Substitutions in a minibinder against a Caldalkalibacillus DUF3906 protein

The target is a DUF3906 domain-containing protein from Caldalkalibacillus, or possibly one domain of it. Its binding site comprises a strand, the loop leading into it and a neighboring helix, with hydrophobic side chains set among glutamates.

Target sequence: MKMSADFYLYRLELTVNGQPVEVVVAARSHEQAFAIAEVEVEKSCLQLPQIEEMAIVEKKRIGRGSGFVVTGRL

Starting binder, 78 residues long: MPIEFELVDYDVKEDEMYVSLFARAPGSRRIRRINFRLSLENGFLRLKMKATSREIRGAMPYLKEIARRDASVLREYL

All structures and rankings here come from computation, not from measurement. Each step is compared with the current lead, the best design up to that point.

1. What follows from changing phenylalanine 44 to glutamine in the binder's fourth strand? Prediction: The design ranks far lower than the start. Phe44 rests against the target's His30, Ile56, Val57, Glu58 and Lys59, whereas the glutamine variant has no reliable placement. A flexible polar amide is probably a poor replacement for a broad ring on this patch.

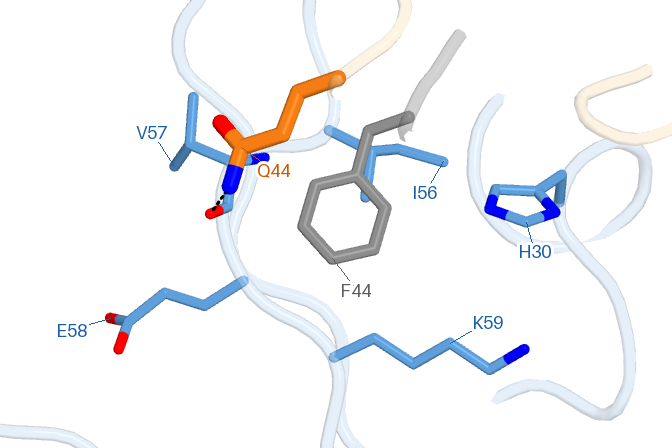
Phenylalanine 44 to glutamine, with the old side chain gray, the new one orange, and target His30 and Ile56 through Lys59 blue. Dashes in these pictures mark polar contacts in a single prediction; some don't hold up in repeat predictions, and the text doesn't count them.

2. How does the binder fare with leucine 45 to phenylalanine in that strand, plus arginine 57 to valine in its first helix? Prediction: The pair is computed to be strongly unfavorable. Leu45 contacts target Phe34 and shares a backbone hydrogen bond with target Ile56, while Arg57 forms a salt bridge to target Glu42. The variant cannot be placed with confidence. Crowding by the ring, the lost charge or both could be responsible.

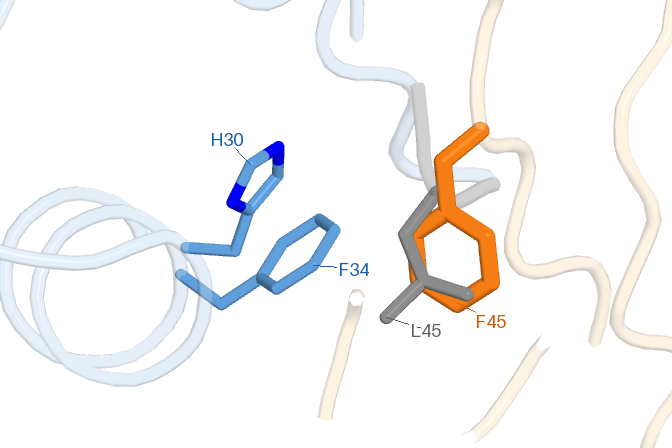
Leucine 45 to phenylalanine, beside target His30 and Phe34.

3. What about alanine 51 to tyrosine, in the loop after the binder's fourth strand? Prediction: It ranks much lower. The Ala51 backbone hydrogen-bonds to target Gln50 and Ile51, and with tyrosine no dependable complex emerges. Such a close backbone approach may leave little room for a ring.

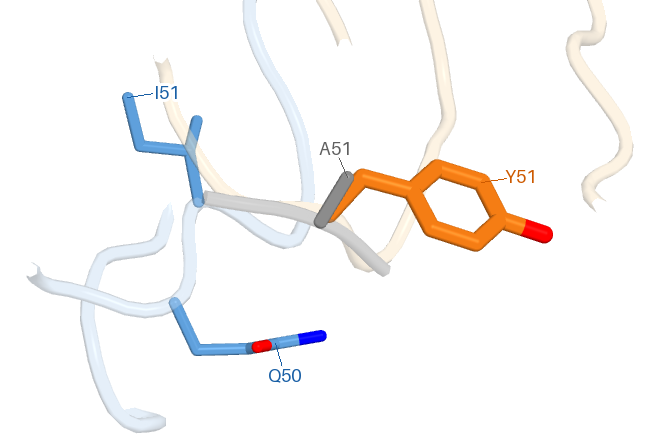
Alanine 51 to tyrosine, with target Gln50 and Ile51.

4. What does lysine 48 to phenylalanine do in the binder's fourth strand? Prediction: The substitution is computed to be unfavorable. Both side chains lie against target Glu53, but only lysine is positively charged, which likely suits an acidic neighbor better.

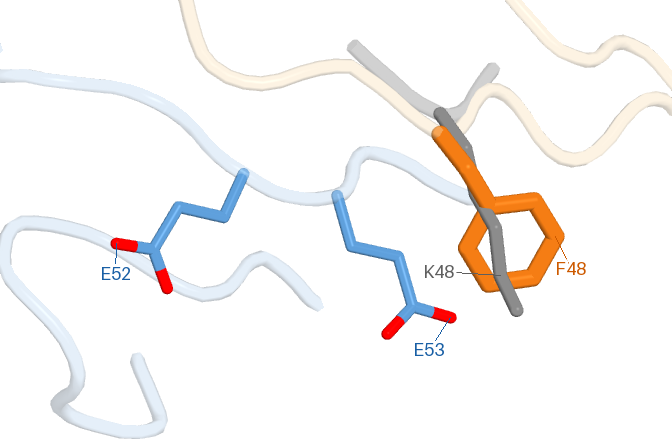
Lysine 48 to phenylalanine, near target Glu52 and Glu53.

5. How does isoleucine 56 to threonine, in the binder's first helix, compare? Prediction: This variant ranks far lower. The binder's Ile56 nestles against target Glu38, Ile51 and Met54; with threonine, the binder's position becomes uncertain. The smaller, polar side chain presumably covers this largely hydrophobic patch poorly.

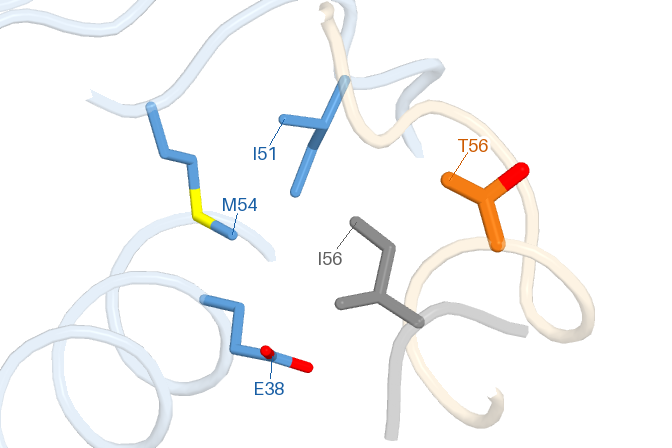
Isoleucine 56 to threonine, overlaid on the earlier design's pose, with target Glu38, Ile51 and Met54.

6. What comes of serine 53 to threonine, at the start of the same helix? Prediction: The design ranks higher and becomes the current lead. Ser53 touches target Glu38 and hydrogen-bonds to target Glu42. Thr53 keeps that bond, trades Glu38 for packing against target Pro49 and Ile51, and adds a backbone hydrogen bond to Pro49. The extra methyl group seems to improve the fit, although binder Ile56 loses contact with target Met54.

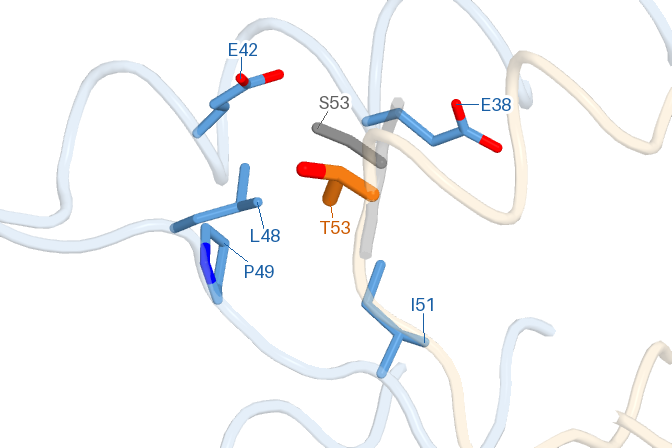
Serine 53 to threonine, among target Glu38, Glu42, Leu48, Pro49 and Ile51.

7. And arginine 54 to glutamine, next along the binder's helix? Prediction: It ranks lower than the current lead. Arg54 only grazes target Leu48, while Gln54 settles against it, and binder Ile56 regains target Met54. These gains do not explain the drop; losing positive charge near an acidic target might.

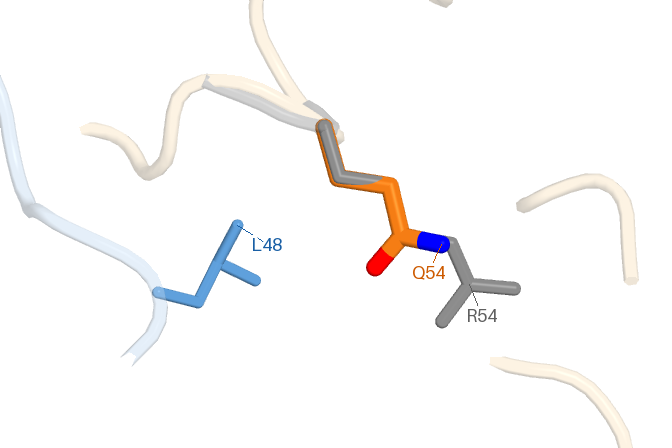
Arginine 54 to glutamine, beside target Leu48.

8. What is the effect of lysine 50 to proline, in the binder loop before that helix? Prediction: It is computed to be highly unfavorable. Lys50 leans on target Gln50, whereas proline merely brushes target Gln50, Ile51 and Glu52. Binder Phe44 also loses target His30. Proline's constrained backbone may distort a loop that pairs with the target on either side of it.

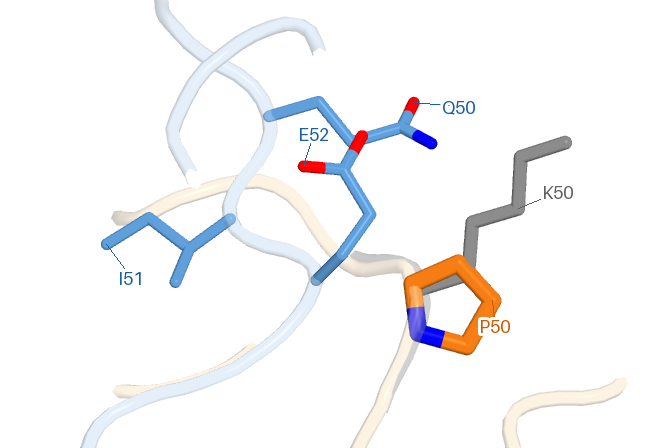
Lysine 50 to proline, with target Gln50, Ile51 and Glu52.

9. What happens with lysine 13 to glycine in a binder loop, together with phenylalanine 22 to leucine in its second strand? Prediction: The combination ranks higher, and both substitutions join Thr53 in the current lead. Neither position holds a steady contact with the target before or after, so contacts offer no explanation. An effect on the binder's own fold is possible, but neither change can be credited alone.

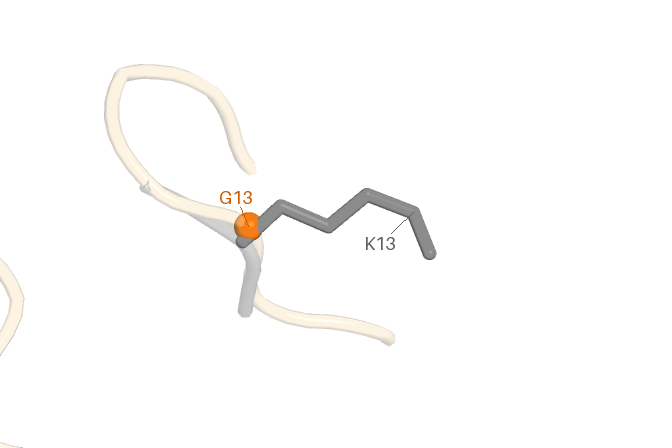
Lysine 13 to glycine, with no target residue near enough to draw.

10. Where does tyrosine 77 to arginine, in the binder's second helix, leave the design? Prediction: Its rank is about the same, and the current lead stays. Either residue lies against target His30, suggesting that arginine's long side chain can stand in for the ring. Contacts shift elsewhere, with binder Leu45 reaching target His30 and binder Thr53 packing against target Glu38 instead of Glu42.

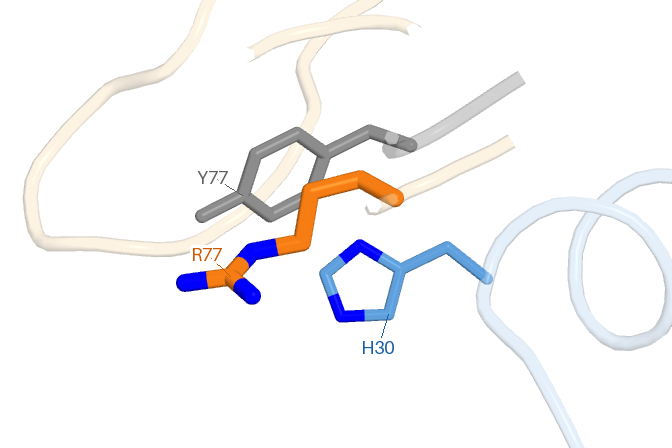
Tyrosine 77 to arginine, next to target His30.

11. How does methionine 49 to leucine fare, just past the binder's fourth strand? Prediction: It is computed to be roughly neutral and is not kept. Leucine preserves the packing against target Ile51 and Glu52 and the backbone bond to Glu52, and also reaches target Glu53. Binder Leu45 gains packing and a hydrogen bond with target His30. Either hydrophobic side chain appears adequate.

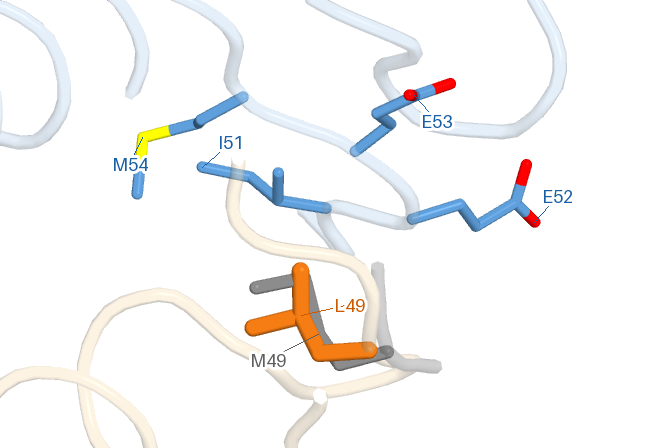
Methionine 49 to leucine, alongside target Ile51 through Met54.

12. What about leucine 78 to glutamate, at the binder's C-terminus? Prediction: The variant ranks far lower. Leu78 makes only glancing contact with target Glu31, yet with glutamate the complex is no longer confidently modelled. So slight a contact hardly explains this, though repulsion from Glu31 or disturbed packing within the binder could.

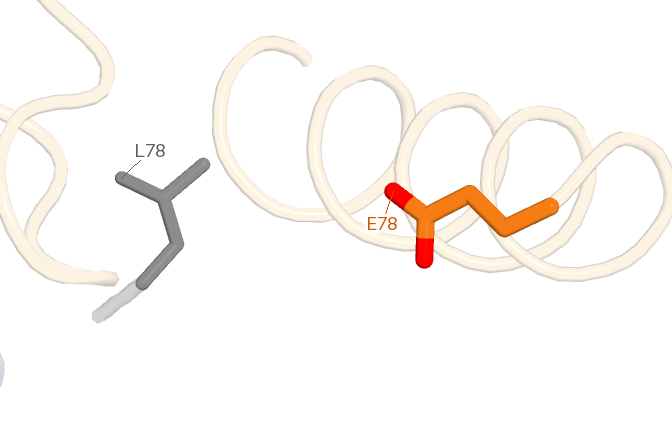
Leucine 78 to glutamate, overlaid on the earlier design's pose, with no target residue close enough to show.

13. What results from phenylalanine 44 to glycine with methionine 49 to alanine, in and just after the binder's fourth strand? Prediction: Together they are computed to be strongly unfavorable. In place of the ring's broad contact, Gly44 scarcely reaches target His30 and Ile56. Ala49 keeps the backbone bond to target Glu52 but loses methionine's packing, and binder Lys50 leaves target Gln50. New contacts, including binder Gly43 and Leu45 with target His30, do not compensate. Lost hydrophobic surface is a likely cause, though each substitution's share is unknown.

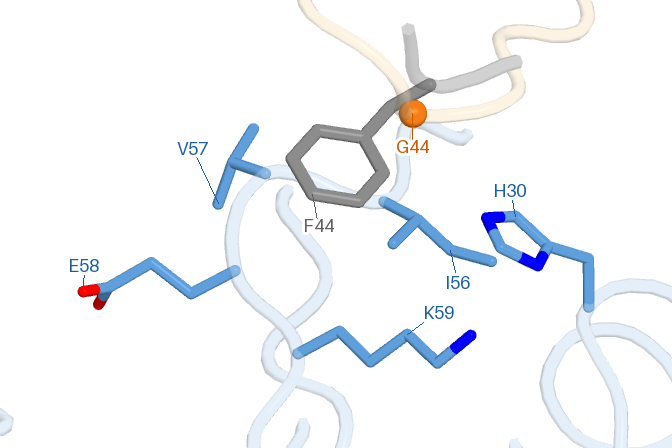
Phenylalanine 44 to glycine, with target His30 and Ile56 through Lys59.

14. What does valine 19 to alanine do in the binder's second strand? Prediction: It ranks higher and is carried into the current lead. Neither residue steadily touches the target. Elsewhere, binder Leu45 gains packing and a backbone hydrogen bond with target His30, and binder Thr53 meets target Glu38. A smaller side chain may let the binder settle differently, but similar contacts appear without benefit in steps 10 and 11, so the reason is uncertain.

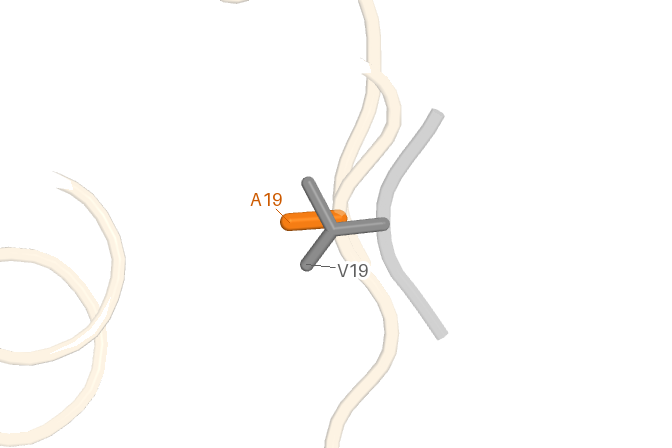
Valine 19 to alanine, with no target residue within drawing range.

15. How does arginine 46 to histidine, in the binder's fourth strand, compare? Prediction: The change is computed to be unfavorable. Arg46 lies across target Glu53 and Ala55 and forms a salt bridge with Glu53. Histidine retains only Ala55, and binder Leu45 loses its packing against target His30. Histidine is probably too short and too seldom charged to replace arginine here.

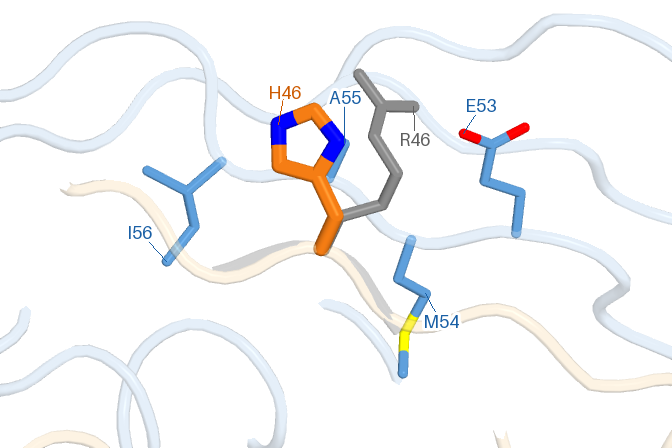
Arginine 46 to histidine, facing target Glu53 through Ile56.

16. What follows from tyrosine 18 to glutamate in the binder's second strand? Prediction: The ranking is essentially unchanged, and the substitution is not adopted. Neither side chain has a lasting target contact, and new packing between binder Arg54 and target Leu48 brings no evident advantage.

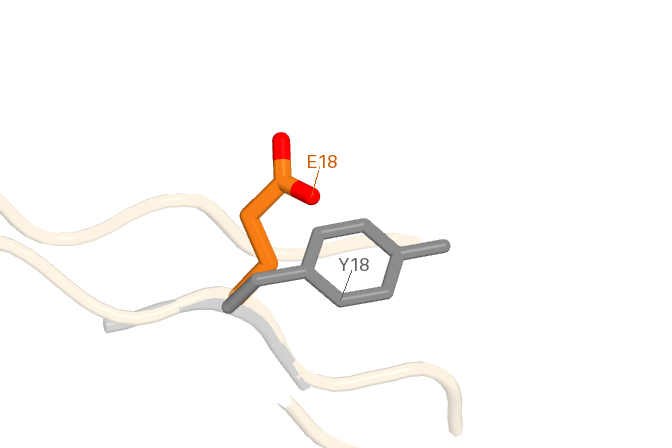
Tyrosine 18 to glutamate, with no target residue near enough to appear.

17. What comes of aspartate 11 to glutamate in the binder's first strand? Prediction: The design ranks about level with the current lead, which stands. The charge is conserved and neither residue steadily engages the target, which plausibly explains the lack of effect.

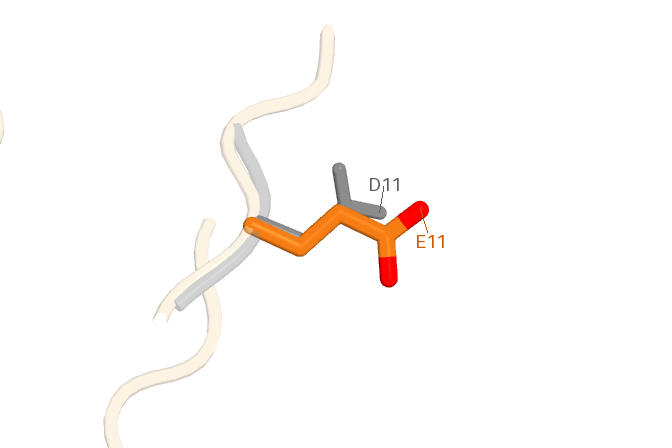
Aspartate 11 to glutamate, with the target too distant to draw.

The best design overall is the one from step 14. It combines lysine 13 to glycine, valine 19 to alanine, phenylalanine 22 to leucine and serine 53 to threonine. It ranks far higher than the start, and its interface is predicted with confidence.

Final binder: MPIEFELVDYDVGEDEMYASLLARAPGSRRIRRINFRLSLENGFLRLKMKATTREIRGAMPYLKEIARRDASVLREYL

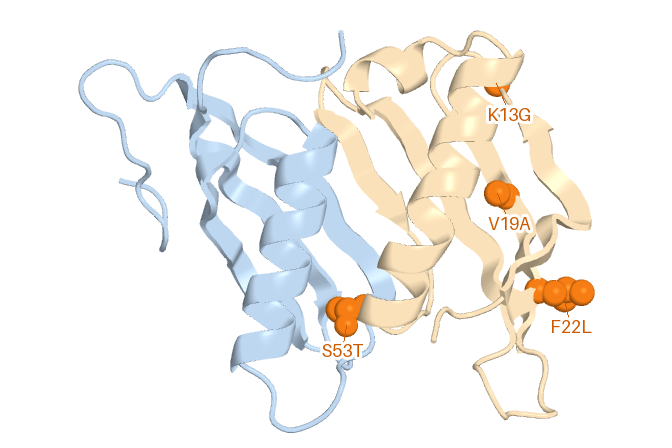
The final complex, with the target pale blue, the binder pale orange, and side chains that differ from the start as orange spheres.

What does this target want from a binder? The predictions favor a strand and loop that pair with the target's backbone, joining binder Leu45, Leu47, Met49 and Ala51 to target Ile56, Met54, Glu52 and Ile51, respectively. On the binder, they favor a broad hydrophobic ring at 44, methionine or leucine at 49, a small residue at 51, threonine over serine at 53 and a hydrophobic side chain at 56. Leu45 and Leu47 cover target Phe34, and either tyrosine or arginine serves at 77.

Positive charge also appears to suit the site. Binder Arg46 and Lys48 meet target Glu53, while binder Arg57 and Lys64 form salt bridges to target Glu42 and Glu31, though no step isolates those last two. The predictions disfavor removing the binder's charge at 46, 48 or 54, placing glutamine at 44 or threonine at 56, and introducing proline at 50, tyrosine at 51 or glutamate at 78. With the interface residues intact, they can also favor smaller side chains away from the target, as with alanine at 19.